# Side-chain replacements in a nanobody directed at UPF0122 protein CVV56_07550

The site studied on UPF0122 protein CVV56_07550, from the Terrabacteria group, is largely helical, with nonpolar side chains scattered among acidic and basic ones. A binder must cover the nonpolar surface while compensating any charged group it cuts off from water. All structures and binding outcomes described here came from computation, not experiment.

Target sequence: MDKDLDKKIRIHQLYDLYGALLTEKQKTAFEYYYLDDYSLSEIAEILKVSRNAIHEQITIAATYLEDYEHKLGLLSNREKLSKLIEKFKKLSNHNDDLLAFIHELEIME

Starting nanobody (VHH): QVQLVETGGGLVQPGGSLRLSCTASGFTVIRYIMTWYRQAPGKQRELVAVIYPGSNRTNYTDSVRGRFTISRDNTKNMVYLQMNSLKPEDTAVYYCNVYGYDSWGQGTQVTVSS

Numbering is sequential along each chain and follows no antibody scheme. Each design was made from the current lead, initially the starting nanobody, and compared with it. Its replacements were carried forward only if it became the lead.

At the start, binder L47, V50, Y52 and Y99 covered target L5, I9 and H12, and Y99 hydrogen-bonded to target D6. Binder I33 touched target Q13, while R57, N59, Y60 and R65 engaged the target stretch from Y34 to D37.

## 1. Y52R, S55G, R57N, Y99P

With three replacements in CDR2 and Y99P in CDR3, this design was predicted to bind worse. It could not be placed reliably on the target. It lacked the rings that had covered target I9 and the arginine that had paired with target D36, whereas binder S55 had made no stable contact. No single loss could be blamed.

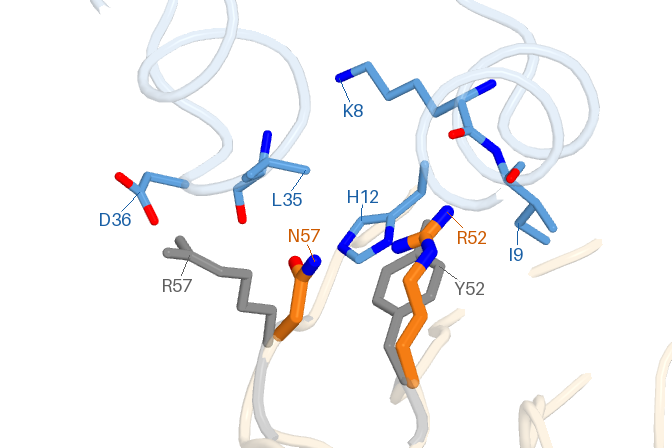
Y52R and R57N overlaid on the earlier pose near target I9, H12, L35 and D36, with old side chains gray, new ones orange and target residues blue. The close-ups each come from a single predicted structure, whose polar contacts are dashed; the description keeps to bonds found in a majority of the models.

## 2. R57K

R57K in CDR2 left predicted binding about the same, and the lead was unchanged. Like arginine, lysine lay against target L35 and formed a salt bridge with D36, and it also touched H12. Either long, positively charged side chain appeared to suit this position.

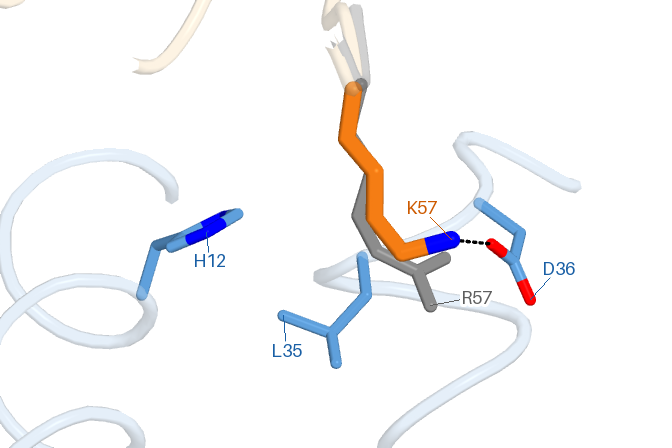
R57K beside target H12, L35 and D36.

## 3. Y52L

Y52L in CDR2 made the nanobody far less likely to bind, by the model. Tyrosine had rested against target I9 and H12, but leucine gave no dependable binding geometry. Hydrophobicity alone was apparently insufficient, perhaps because a short, branched side chain cannot reproduce the broad face of a ring.

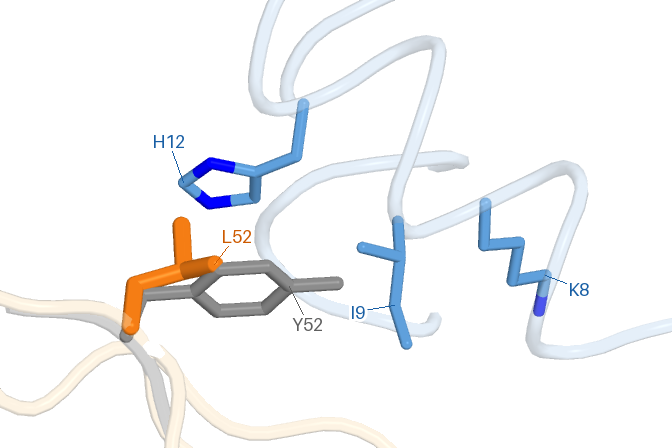
Y52L overlaid on the earlier pose near target K8, I9 and H12.

## 4. N59W

Worse binding was predicted for N59W in CDR2. Asparagine had touched target L5 and K8 and hydrogen-bonded to D37 and the backbone of Y34. The tryptophan design had no well-defined placement, suggesting that a bulky ring fitted poorly where a small amide had met polar partners.

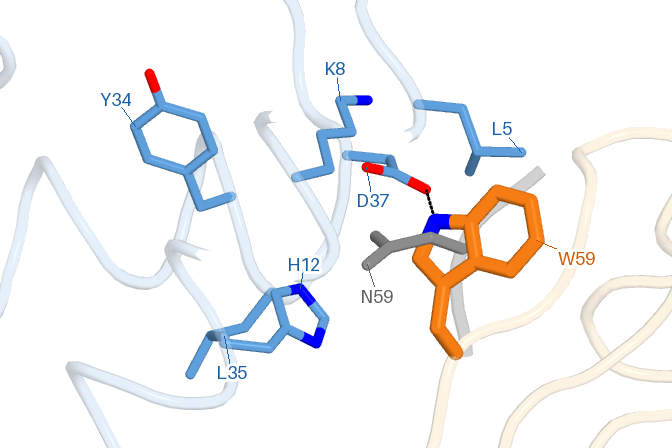
N59W near target L5, K8, Y34 and D37.

## 5. R31G, Y52G, R57H, Y101F

This design, altered in all three CDRs, was predicted to bind far worse. Its position on the target was uncertain. Binder R31 had lacked a stable contact and Y101 had only grazed target E86. The likelier causes were removal of the ring at 52 and of the full positive charge facing target D36, although neither was isolated here.

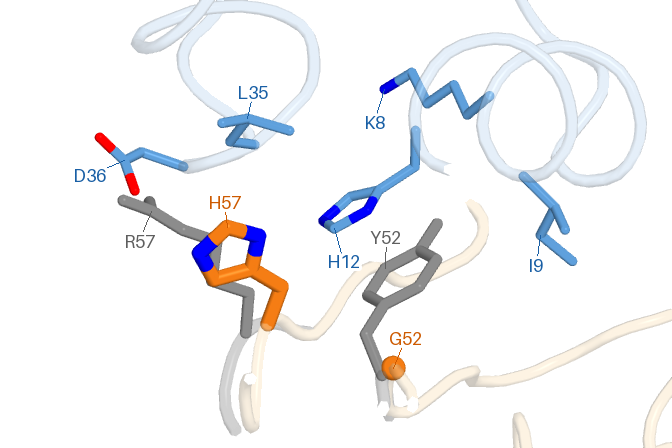
R57H and Y52G overlaid on the earlier pose near target I9, H12, L35 and D36.

## 6. Y52N

By the model, Y52N in CDR2 left the nanobody far less likely to bind. No reliable complex emerged. A small polar amide served no better than leucine, strengthening the inference that target I9 and H12 called for the size and flat shape of tyrosine.

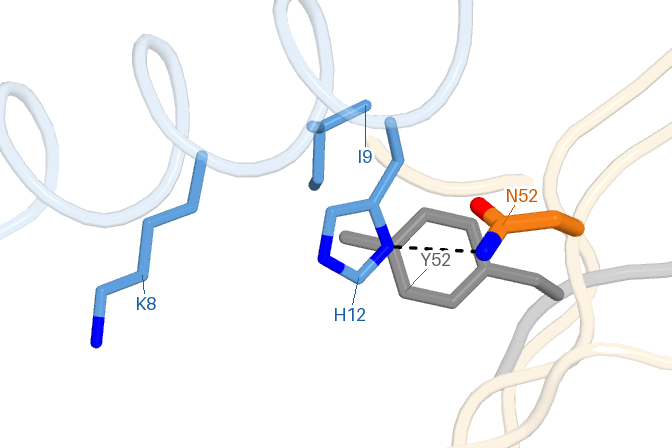
Y52N near target K8, I9 and H12.

## 7. Y101W

Y101W in CDR3 was predicted to bind better and became the current lead. Where tyrosine had only brushed target E86, tryptophan lay against it and hydrogen-bonded to the side chain and backbone of S82. The larger indole, with its NH donor, probably seated the loop more firmly on this helix.

Elsewhere, binder V2 and G26 reached target K89, and Y32 hydrogen-bonded to target E106. Binder Y60 lost its backbone bond to target D37, and Y99 its close packing with target D6.

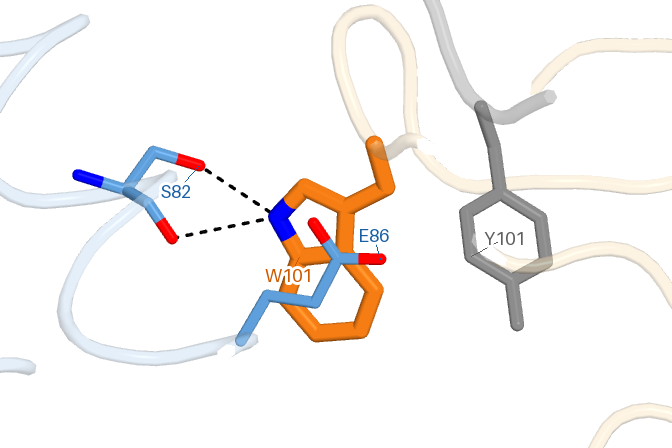
Y101W beside target S82 and E86.

## 8. V29T

Predicted binding was essentially unchanged by V29T in CDR1, which was not retained. Neither valine nor the similarly shaped threonine made a persistent target contact, so the added hydroxyl had no evident partner there.

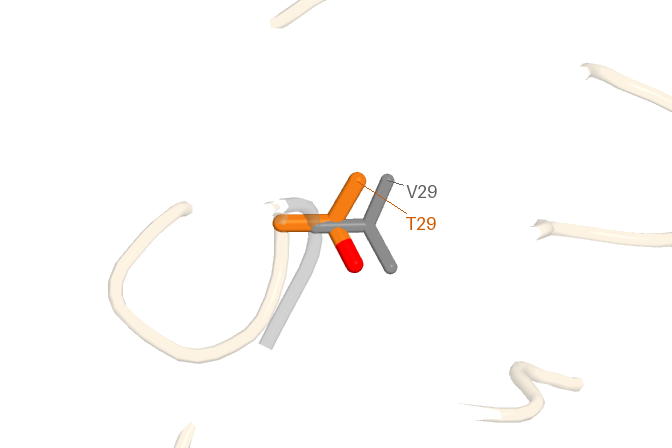
V29T, with no target residue close enough to be drawn.

## 9. I30N, I33T, W101Y, D102E

Combining I30N and I33T in CDR1 with W101Y and D102E in CDR3 gave a design predicted to bind worse. The return to tyrosine undid the bonds to target S82, and the binder's contacts with target K89 and E106 disappeared. Binder D102 had formed a salt bridge with target K83 and a backbone bond to E86, but the longer glutamate kept neither.

Binder T33 only skimmed target I9 and Q13, and position 30 remained out of contact. The reversal at 101 agreed with design 7, but the other replacements may have contributed.

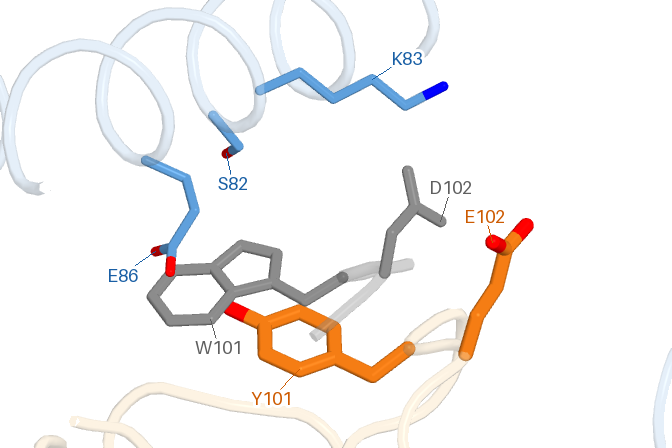
W101Y and D102E near target S82, K83 and E86.

## 10. R57L, N59D, G100M, S103A

The nanobody was less likely to bind, by the model, with R57L and N59D in CDR2 and G100M and S103A in CDR3. Leucine touched target H12 but gave up L35 and the D36 salt bridge. Aspartate kept target L5 and lost K8. Alanine retained the backbone bond to target E86 but lacked the hydroxyl that had bonded to E86 and K90.

Methionine preserved the backbone bond to target K83 and added contact with E79. That gain apparently did not offset the combined losses.

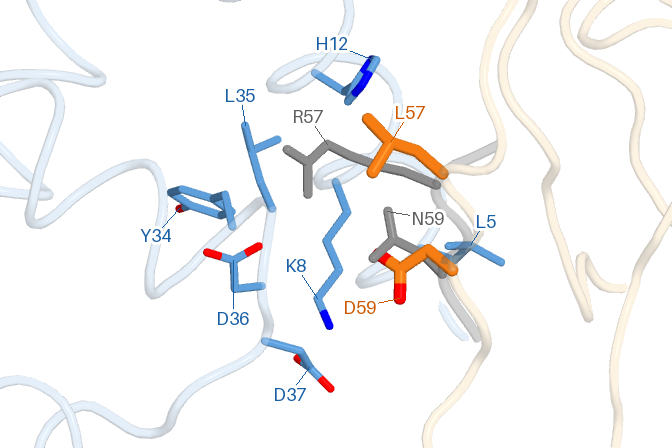
N59D and R57L near target L5, K8, H12, L35 and D36.

## 11. G26D

G26D in CDR1 was predicted to bind about as well as the current lead, which stayed in place. Aspartate kept the backbone bond to target K89 and touched L99, but formed no salt bridge. Binder Q1 and Y32 gained contacts with target H94 and E106, respectively, while binder V2 and T61 lost theirs with target K89 and L5. These changes seemed to cancel.

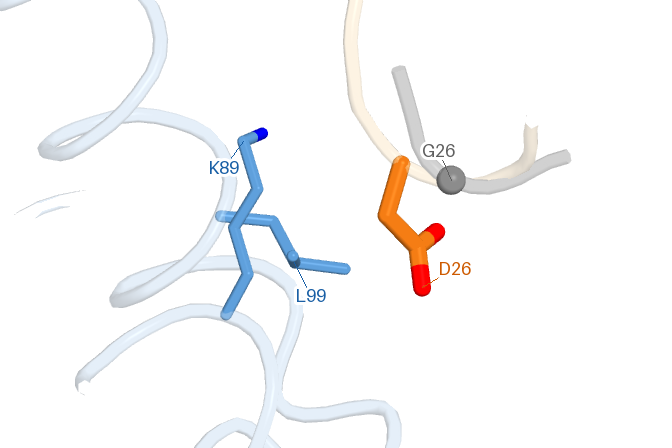
G26D beside target K89 and L99.

## 12. I33P, Y52E, G100F, D102T

Far worse binding was predicted for this design, which had replacements in every CDR. It settled into no reliable orientation. Loss of binder Y52 might have sufficed, given designs 3 and 6. The design also removed the charge that had paired with target K83, put proline at the position facing target Q13, and replaced a flexible glycine with a bulky ring.

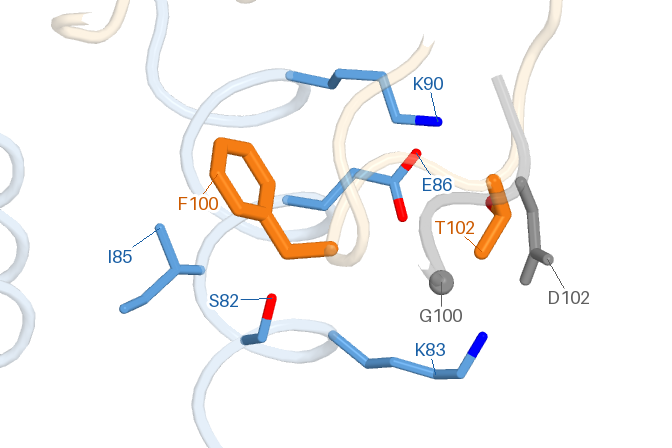
D102T and G100F overlaid on the earlier pose near target S82, K83, E86 and K90.

## 13. G26D, Y32K, I33Q, G100N

With G26D, Y32K and I33Q in CDR1 and G100N in CDR3, the design was more likely to bind, by the model, and became the current lead. Binder D26 now formed a salt bridge with target K89. K32 exchanged tyrosine's hydrogen bond to target E106 for salt bridges with E106 and E109. Q33 kept the contact with target Q13 and added a hydrogen bond, while N100 preserved the backbone bond to target K83.

Binder T28 also gained bonds to target K89 and E106 and contact with H103, although binder N59 left target L5. Better charge matching along CDR1 was a plausible explanation, but the credit belonged to the set, since G26D alone had made little difference.

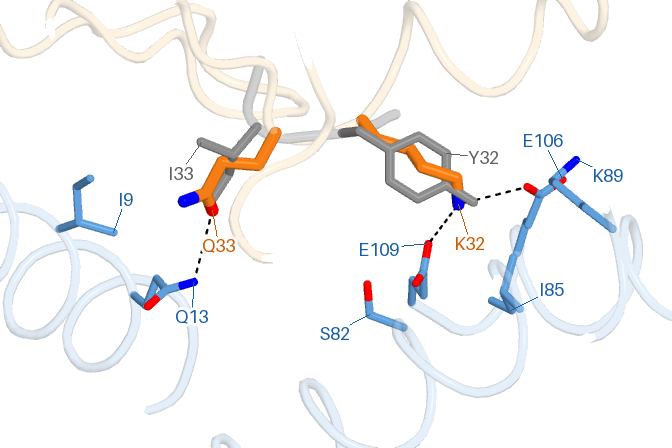
Y32K and I33Q near target Q13, E106 and E109.

## 14. D26E

D26E in CDR1 was predicted to bind worse. Aspartate had lain against target K89 in a salt bridge, whereas glutamate made only a backbone bond to it. Binder V29 also lost touch with that lysine. Because the charge was unchanged, the extra methylene probably put the carboxylate out of position.

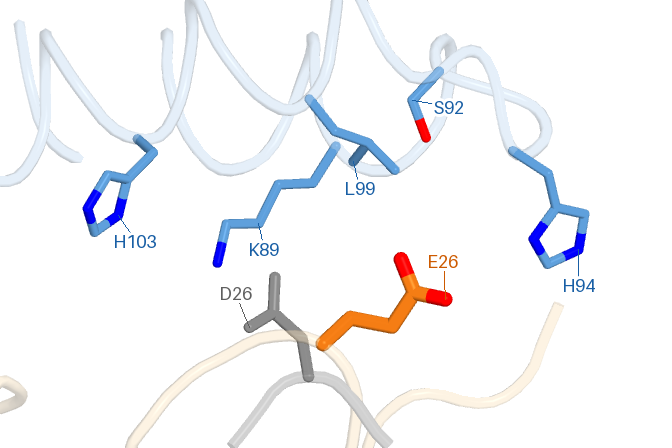
D26E near target K89, H94 and L99.

## 15. V50N, Y52W, Y99S, S103A

The model found binding far less likely with V50N and Y52W in CDR2 and Y99S and S103A in CDR3. The complex was poorly defined. Binder V50, Y52 and Y99 had all covered target I9, and the hydroxyls of Y99 and S103 had supplied hydrogen bonds. With so much altered, the design did not show whether tryptophan alone would be tolerated at 52.

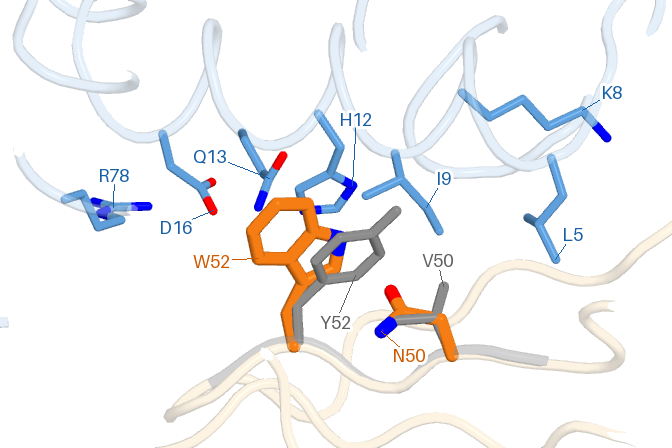
Y52W and V50N overlaid on the earlier pose near target L5, I9, H12 and Q13.

## 16. V50W

For V50W in CDR2, predicted binding was far worse. Tryptophan still touched target I9, as valine had, but binder Y52 left I9, touched target Q13 and hydrogen-bonded to H12, as did binder N59. Binder D26 and V29 lost their packing against target K89. The larger side chain probably crowded its neighbor and shifted the interface, at a cost the new bonds did not repay.

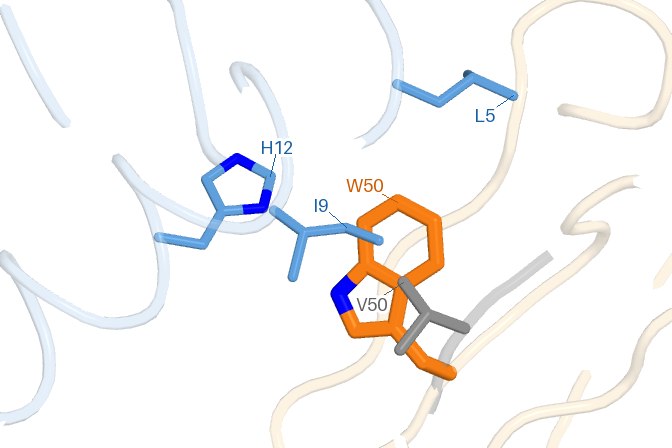
V50W beside target L5, I9 and H12.

## 17. S103E

The CDR3 replacement S103E was predicted to bind far worse. Serine had hydrogen-bonded to target E86 and K90. Glutamate formed a salt bridge with K90 but lost the bonds to E86, which it may have repelled. Binder V2 and D26 also disengaged from target K89, and binder D62 came near the like-charged target D4. The new ion pair thus appeared to come at the expense of a wider network.

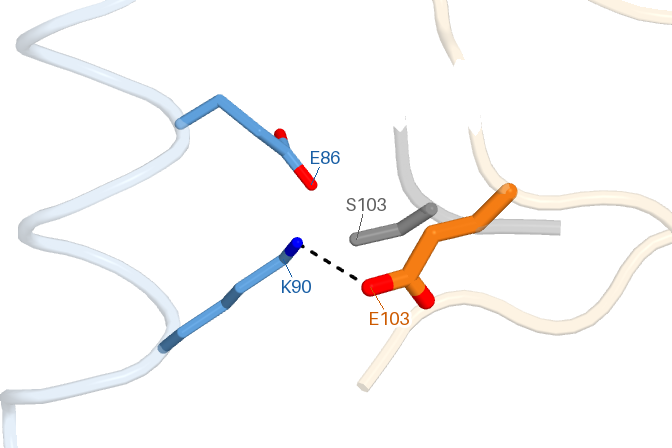
S103E beside target E86 and K90.

## 18. Q33I, R57E, N100G, W101L

This design, changed in each CDR, was far less likely to bind, by the model. It had no trustworthy placement. R57E put a negative charge where arginine had paired with target D36. W101L removed the indole that had bonded to target S82 and rested against I85, E86 and K89. Either could have been costly, but their effects were inseparable from the reversions at 33 and 100.

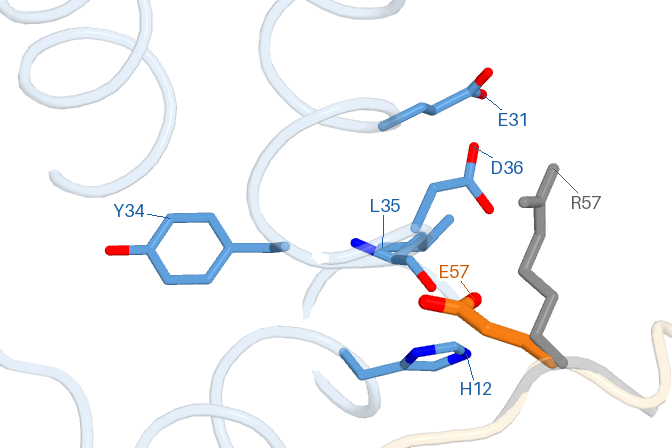
R57E overlaid on the earlier pose near target H12, L35 and D36.

## Final design and what the predictions favor

Design 13 was the best overall, carrying G26D, Y32K, I33Q, G100N and Y101W. It was predicted to bind far better than the starting nanobody, and its interface was modelled with confidence.

Final sequence: QVQLVETGGGLVQPGGSLRLSCTASDFTVIRKQMTWYRQAPGKQRELVAVIYPGSNRTNYTDSVRGRFTISRDNTKNMVYLQMNSLKPEDTAVYYCNVYNWDSWGQGTQVTVSS

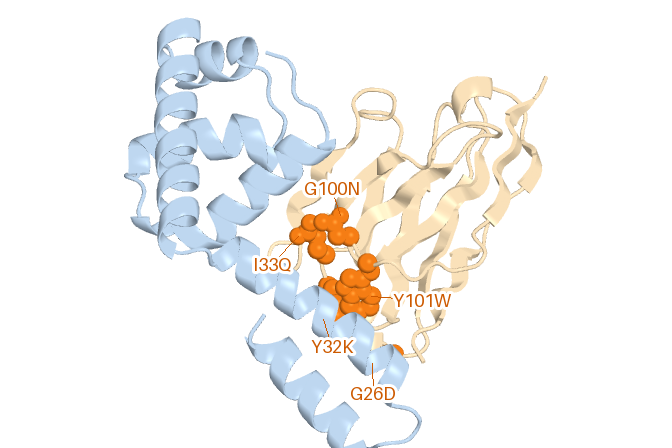
The final complex, with the target pale blue, the binder pale orange and side chains that differ from the start shown as orange spheres.

Around target I9 and H12, the predictions favored tyrosine at binder position 52 beside a compact valine at 50, with Y99 also covering I9. Binder position 57 suited arginine or lysine opposite target D36, and 59 suited asparagine over tryptophan.

On the target helix spanning S82 to K90, they favored tryptophan at binder position 101, the only single replacement predicted to improve binding. Serine at binder 103 bridged target E86 and K90, and aspartate at binder 102 paired with target K83. In CDR1, the favored combination set D26 against target K89, K32 against target E106 and E109, and Q33 against target Q13, with N100 accompanying them in CDR3.

The predictions argued against smaller, nonaromatic residues at binder position 52, bulky rings at 50 or 59, and glutamate at 26 or 103. A complementary charge was favored only where the side chain's length and neighbors also fitted.